# Side-chain swaps in a minibinder for an archaeal YdhG-like protein

The starting design is a 67-residue minibinder that lays two helices against its target, an archaeal YdhG-like domain-containing protein.

Target sequence: MSVLADVVKEFLSSYPEEIRRISEDLRKMARRAMPGAHEFLYYDAINYSTNDSPLGRICYISPMEKYVAIGFLFGARLDDQRHLLEGSGKRARHVKIRTLEEGKNPALRELVKAAWIHGADPVPKVKRSPKRAPRSQRRRR

Starting design: PPPRRYATPTFQEVIDANIDELMDNLDRLYARGPQGGKTIAELEAEIEAEFYARWKLAMRAAMEREQ

This is the structural model for those sequences.
């Protein structure tokens, strides 16, 4: 008997069987593609983050009435050779999965792996250059 | 270019836009640095809380529309 991750399994159990099966299959793929990612539920979506901060989120799986969405917060930078990604925004993209077969597409798994490798769009690595520390003696140029 | 549903965007359109706005807000925060006596972490938390509120509203609206 497993006591791990039951909240996600329980969350999915409330959806129609077809949607549940697609979601569970995508979850298995995502966990394998993103080893060590933090998985958590957030407002009817399974989220994957590079760290234990919600700001490290990179993708999510959201069951809907007639499909399961898998979204990529930074999807615009992913190499989408098979043109799976939908959306026209600045960063975010998504894929609508309507069948188990669609969810097994190797190109989808490659997108998830790429998202994991790229990680969340990092904050500036410069620790807000401590401008006011003794450097407040400097004029901005 | 996708067809526009100017009065009723799809759930995915709303979520994609909310994510982009979250990232824009974070980019602006990191460019400006700490403000108003608040740390970067505190300002990040405020931005995230606003995003959560909008996500919740978007999800609720989508569920009502699909019912």
């Amino acid at each position: 008997m497993s006591v791990l991750a039951d909240v996600v399994k329980e969350f999915l159990s409330s959806y129609p069987e077809e949607i549940r099966r697609i979601s569970e299959d995508l979850r298995k793929m995502a966990r394998r593609a993103m080893p060590g990612a933090h998985e958590f539920l957030y407002y009817d979506a399974i989220n994957y983050s590079t760290n234990d901060s919600p700001l490290g989120r990179i993708c999510y799986i959201s069951p809907m009435e007639k499909y399961v969405a898998i979204g990529f917060l930074f999807g615009a930078r992913l190499d989408d050779q098979r043109h799976l990604l939908e959306g026209s925004g600045k960063r975010a993209r998504h894929v609508k999965i309507r069948t188990l077969e669609e969810g097994k597409n190797p190109a989808l798994r490659e997108l998830v792996k790429a998202a994991w490798i790229h990680g969340a769009d990092p904050v500036p690595k410069v620790k807000r250059s401590p401008k006011r520390a003794p450097r407040s003696q400097r004029r901005r140029r | 270019p996708p067809p526009r549903r100017y009065a009723t965007p799809t759930f995915q359109e709303v979520i994609d836009a909310n994510i982009d706005e979250l990232m824009d807000n974070l980019d602006r925060l990191y460019a400006r640095g700490p403000q108003g006596g608040k740390t970067i972490a505190e300002l990040e938390a405020e931005i995230e809380a606003e995003f959560y509120a909008r996500w919740k509203l978007a999800m609720r609206a989508a569920m009502e529309r699909e019912q």

Binder helix 1 crosses the target's strand residues Y60 and H94 and brings acidic side chains to the target loop carrying K90 and R91. Helix 2 rests against the target's Y42, Y43, D44 and L55. All structures and binding outcomes here come from computation, not measurement.

## D20E, D24K, Y30A and E44P

What do these four swaps do together? Predicted binding is far weaker, and the mutant cannot be placed reliably. Binder D20 had hydrogen-bonded to the target's K90–A92 backbone, while D24 formed salt bridges with K90 and R91. Lysine may repel that loop and proline may distort helix 2, but neither effect is isolated.

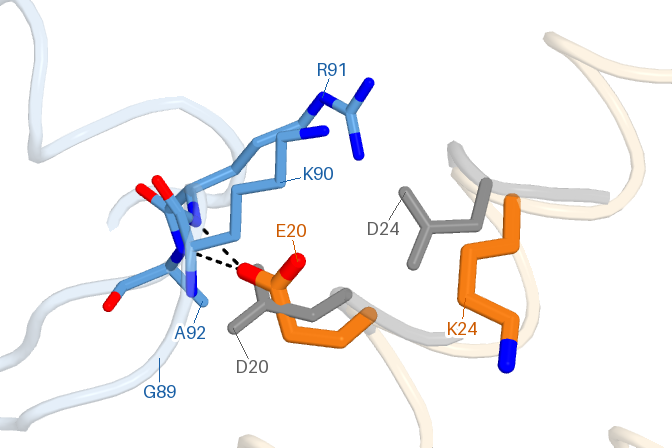
D20E and D24K beside target K90, R91 and A92, with old side chains gray, new ones orange and target residues blue. Throughout, dashed lines are the polar contacts of just the one model drawn; the description keeps to bonds found in a majority of the models.

## A41E and W55F

How does this pair fare? Computed binding drops sharply, leaving no dependable pose. Binder A41 had no lasting contact, whereas W55 lay against target Y42, Y43 and Y60 and hydrogen-bonded to Y43's backbone. Phenylalanine is smaller and cannot donate that bond, making W55F the likelier cause.

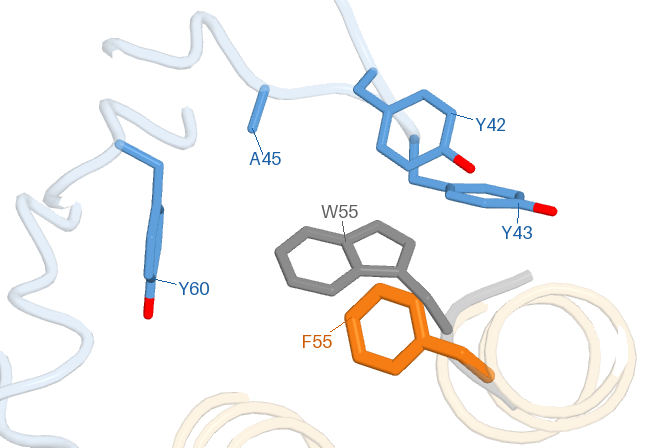
W55F with target Y42, Y43 and Y60.

## F11Q

What if glutamine replaces F11? Predicted binding is stronger, and this becomes the best design so far. Both side chains touch target M64, so the local contact does not explain the gain. Farther away, binder E48 gains a hydrogen bond to target Y42 and loses contact with L55.

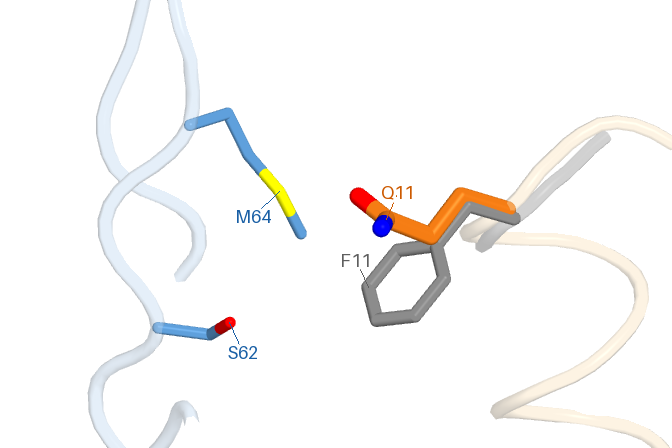
F11Q near target S62 and M64.

## Q11F and Y52F

Does phenylalanine suit both positions? The pair is computed to be unfavorable. Binder position 11 still touches target M64, and position 52 still touches target Y43. Undoing F11Q could account for the decline, so the value of Y52's hydroxyl remains unclear.

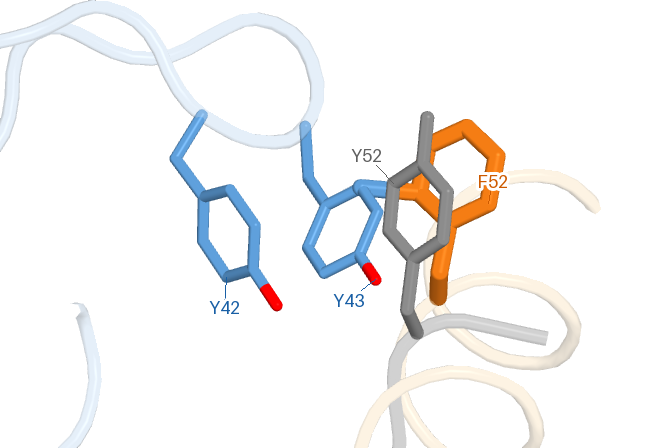
Y52F beside target Y42 and Y43.

## F51N and M63R

What comes of making these helix 2 positions polar? Computed binding rises greatly, and both swaps are kept. Binder F51 only grazed target R57, whereas N51 hydrogen-bonds to target Y43. Binder M63 had no steady partner, but R63 forms a salt bridge with target D44.

The binder also shifts, gaining hydrogen bonds from its Q12 to target Y60 and H94 and a contact between its L22 and target L55. Either swap, or both, may drive the gain.

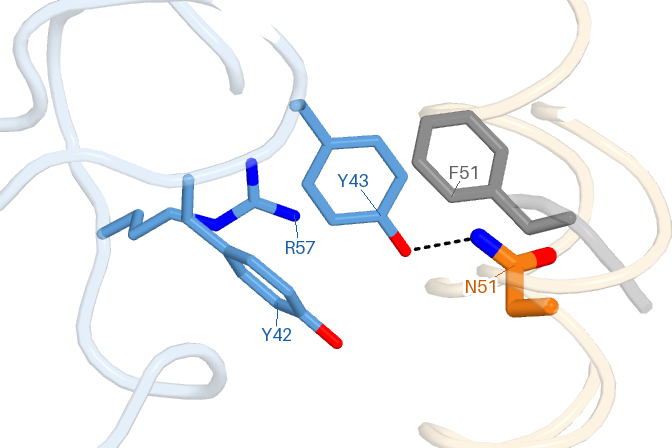
F51N among target Y42, Y43 and R57.

## P9L, D20N, M23W and R54I

How does the design respond to this set? It is more likely to bind, by the model, and all four swaps carry forward. Binder N20 hydrogen-bonds to the target backbone at S88, R91 and A92, where D20 used K90, R91 and A92 and also made a salt bridge with R91. Binder W23 keeps methionine's partners, target F74 and R91, and its broad ring may cover them better. Binder positions 9 and 54 make no steady contact.

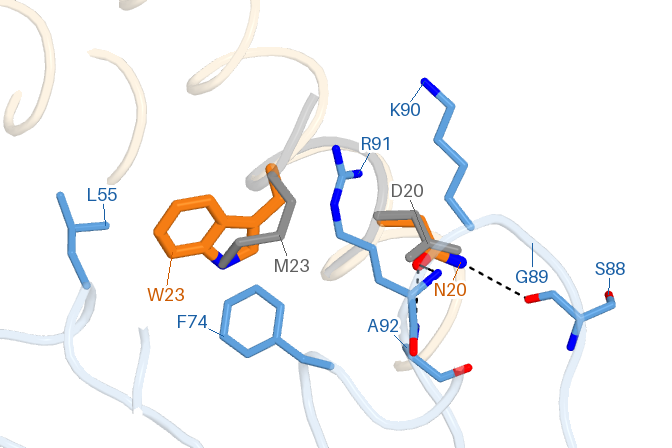
D20N and M23W with target F74 and the S88–A92 loop.

## D16Q

Can glutamine stand in for D16? Predicted binding is much weaker, with no trustworthy placement. Binder D16 sat against target A92 and hydrogen-bonded to H94. Glutamine is longer and neutral, which suggests that this spot needs aspartate's short reach, its charge, or both.

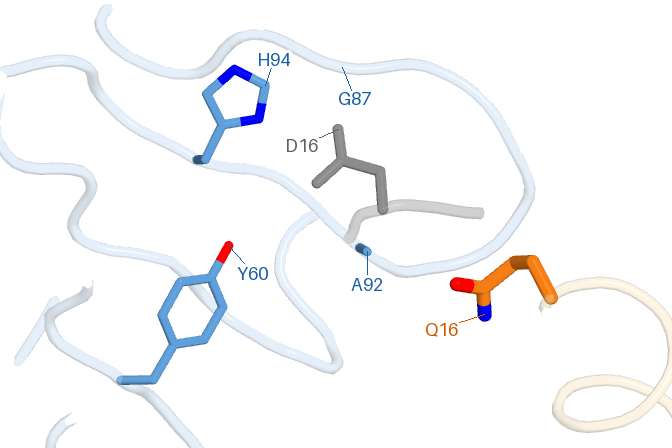
D16Q laid onto the earlier design's pose, near target Y60, A92 and H94.

## L26M and E48R

What follows from methionine at 26 and arginine at 48? Computed binding is about the same, and neither is kept. Binder M26 touches target L55 as leucine did. Binder R48 loses glutamate's hydrogen bond to target Y42 but still lies against P54 and L55. New contacts, including a salt bridge from binder D27 to target K90, may compensate.

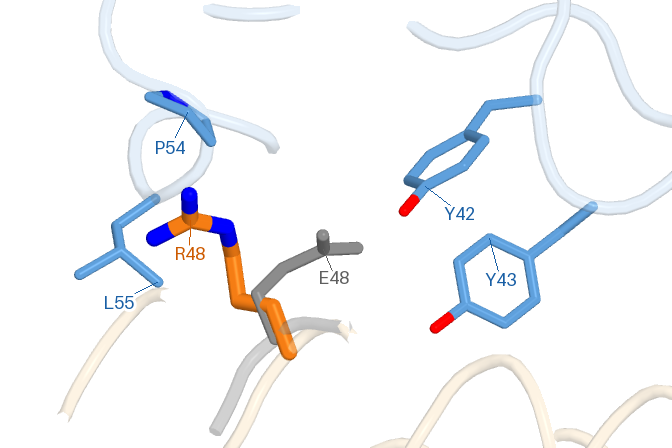
E48R beside target Y42, P54 and L55.

## I19V, N20M, Y30V and P34V

Where do three valines and a methionine lead? The mutant is computed to be strongly unfavorable, and its pose moves. Binder V19 retains target L73 but loses Y60 and A92. Binder M20 rests on target R91 without asparagine's hydrogen bonds to the loop. These losses probably matter most, since binder Y30 only brushed the target and P34 had no steady contact.

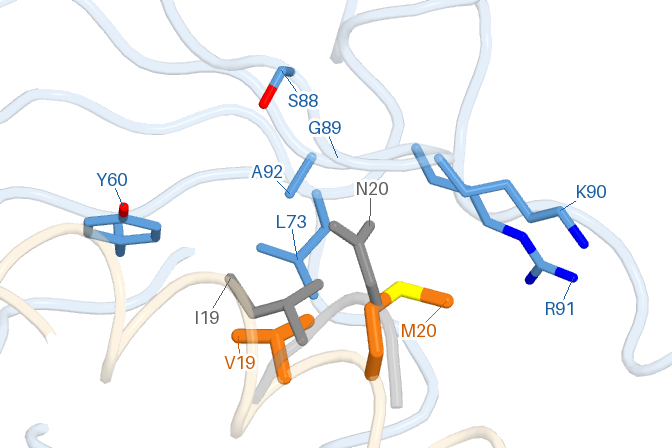
N20M and I19V with target Y60, L73 and the S88–A92 loop.

## Q11A, Q12I, N20D and A31R

What is the effect of these helix 1 swaps? Predicted binding hardly changes, so the best design so far stands. Binder A11 scarcely reaches target M64, and I12 touches target H94 without glutamine's hydrogen bonds. Binder D20 still bonds to the target loop, while R31 finds no partner. Q12's hydrogen bonds appear dispensable in this combination.

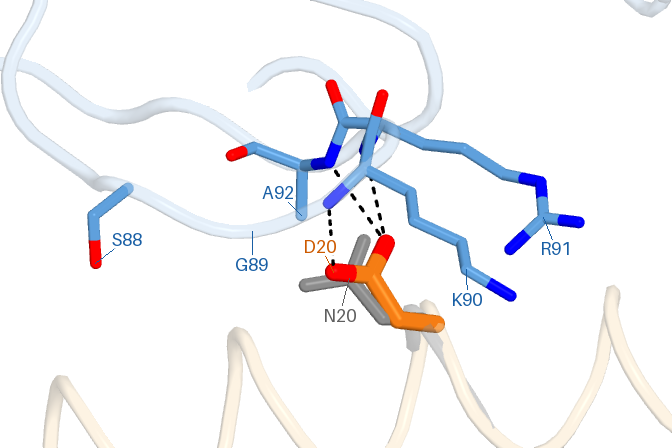
N20D against target S88, K90, R91 and A92.

## A31K

Does a lysine at 31 matter? Computed binding stays about level, and alanine remains. The pose shifts, but neither side chain holds a target contact, so the added charge seems to have nothing to pair with.

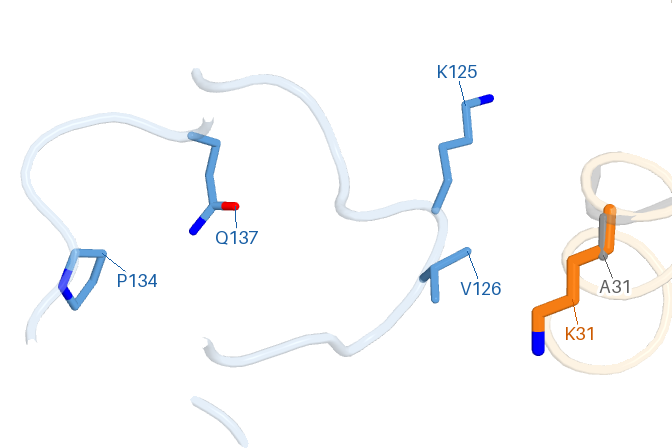
A31K with target K125, V126, P134 and Q137.

## D16N, A31R, N51R and Y52R

How do an asparagine and three arginines perform? By the model, this mutant is far less likely to bind. The binder moves, and its positions 16, 51 and 52 lose their hold on target A92, H94, Y42 and Y43. A new backbone hydrogen bond between binder R31 and target Y42 apparently cannot compensate. No single swap can be blamed.

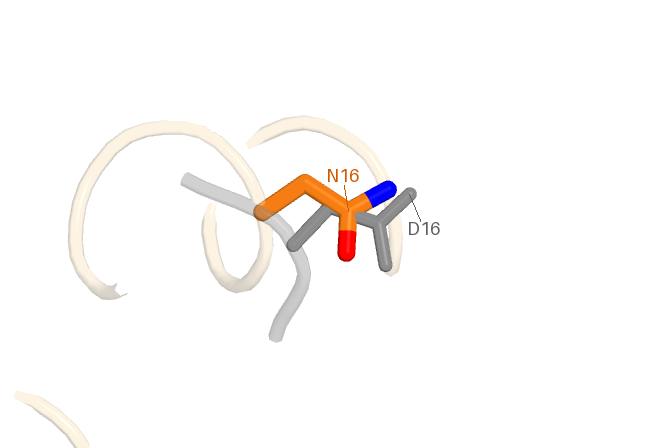
D16N with the old binder laid onto the new pose and no target residue close enough to draw.

## N20D

What does N20D do alone? Predicted binding is essentially unchanged, and N20 stays. Both residues hydrogen-bond to the target backbone at R91 and A92, with aspartate using K90 in place of S88. A short polar group seems to matter more than charge. The earlier gain involving D20N therefore probably came from its companions, perhaps M23W.

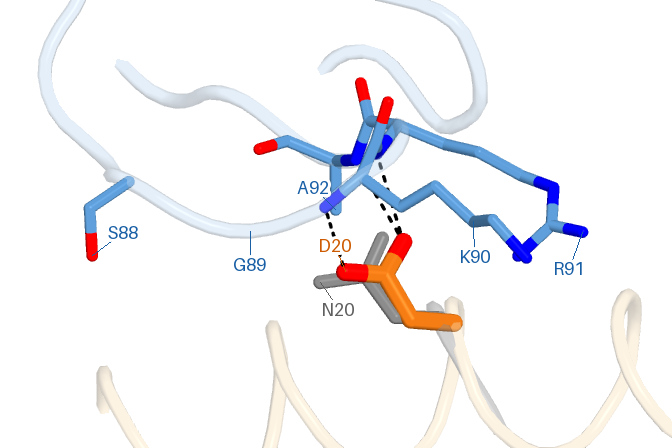
N20D beside the target's S88–A92 loop.

## D16Q, D24W, R32Q and Y52I

What happens when D16Q comes with three other swaps? Computed binding falls steeply, and the binder's placement is uncertain. The swaps replace binder D24, which paired with target K90 and R91, and binder Y52, which lay against target Y42 and Y43. Binder R32 had no steady contact. D16Q alone causes a large drop, so the others' effects cannot be separated.

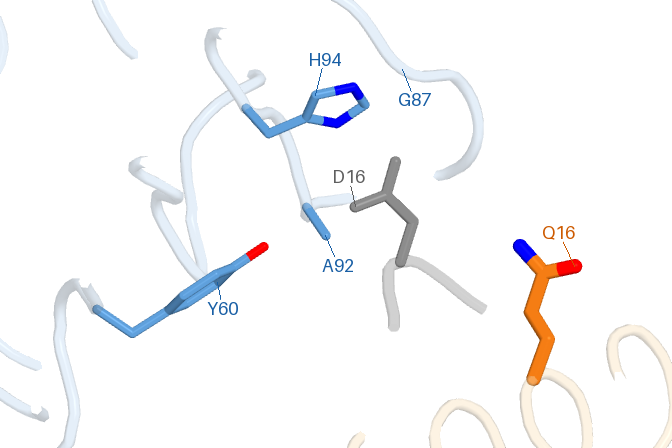
D16Q overlaid on the earlier design's pose, with target Y60, A92 and H94.

## Q12M

Can methionine replace Q12? The mutant is about as likely to bind, by the model, and is not adopted. Glutamine's hydrogen bonds to target Y60, Y67 and H94 give way to packing against Y67, A69, H94 and K96. A flexible nonpolar chain on these strands may offset the lost bonds.

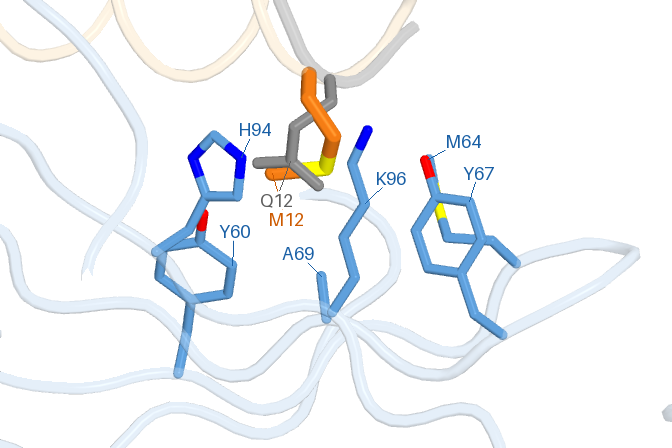
Q12M among target Y67, A69, H94 and K96.

## Q12F, D16G, N20S and E48D

What about one larger side chain and three smaller ones? The set is computed to be highly unfavorable, and no reliable complex emerges. All four original residues hydrogen-bonded to the target. Glycine at 16 removes the side chain that met target H94 and may loosen helix 1, though the other swaps could contribute.

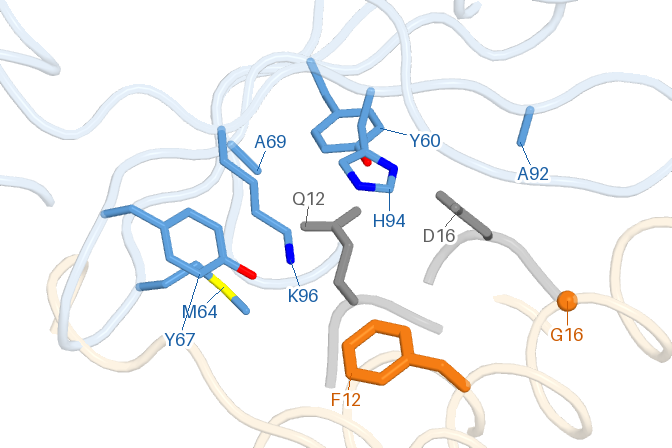
Q12F and D16G laid onto the earlier design's pose, near target Y67, A92 and H94.

## A53R and L57A

Do these helix 2 swaps make a difference? Computed binding holds roughly steady, and neither carries forward. Neither position has a lasting target contact before or after. As the pose shifts, binder E48 gains a hydrogen bond to target Y43, while binder Q12 loses touch with target K96.

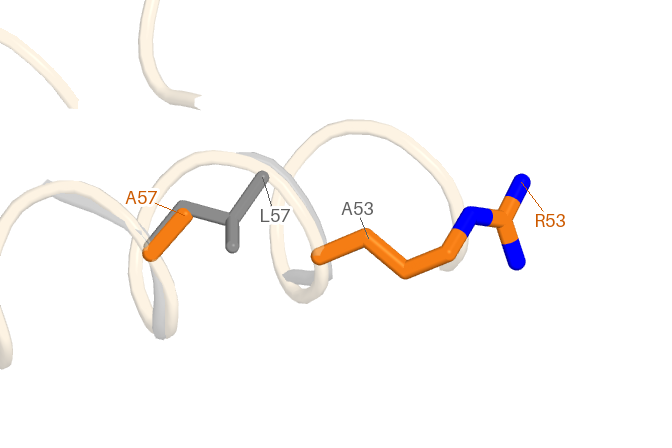
A53R and L57A, with no target residue near enough to draw.

## What this target wants from a binder

The best design overall carries P9L, F11Q, D20N, M23W, F51N, R54I and M63R. Its interface is modelled with confidence, and its predicted binding is far stronger than the starting design's.

Final design: PPPRRYATLTQQEVIDANINELWDNLDRLYARGPQGGKTIAELEAEIEAENYAIWKLAMRAAREREQ

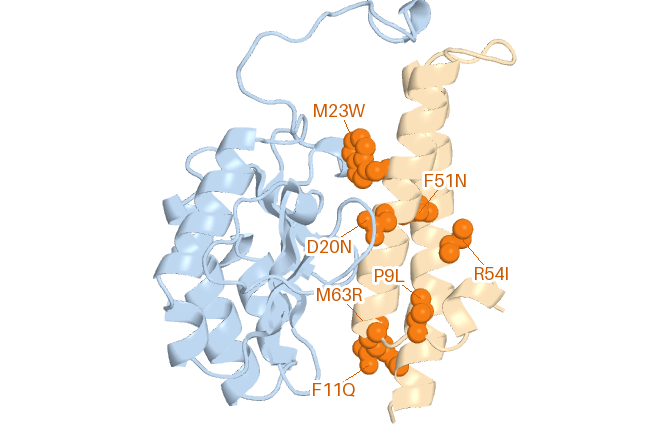
The final complex, with the target pale blue, the binder pale orange and side chains that differ from the start as orange spheres.

On binder helix 1, the predictions favor aspartate at 16 facing target H94, asparagine or aspartate at 20 for the target's loop backbone, and glutamine over phenylalanine at 11. Position 12 accepts glutamine or methionine. With less certainty, because those swaps came in groups, they favor I19 against target Y60, L73 and A92, W23 against target F74 and R91, and an acid at 24 beside target K90 and R91.

On helix 2, again from grouped swaps, they favor aromatic Y52 and W55 around target Y43, N51 as its hydrogen-bond partner, and R63 opposite target D44.

The swaps tried at binder positions 31, 53 and 57 offer little. The predictions argue most directly against disturbing D16, and they also disfavor combinations that shrink I19 or W55, make position 20 nonpolar, remove the acid at 24 or put proline into helix 2.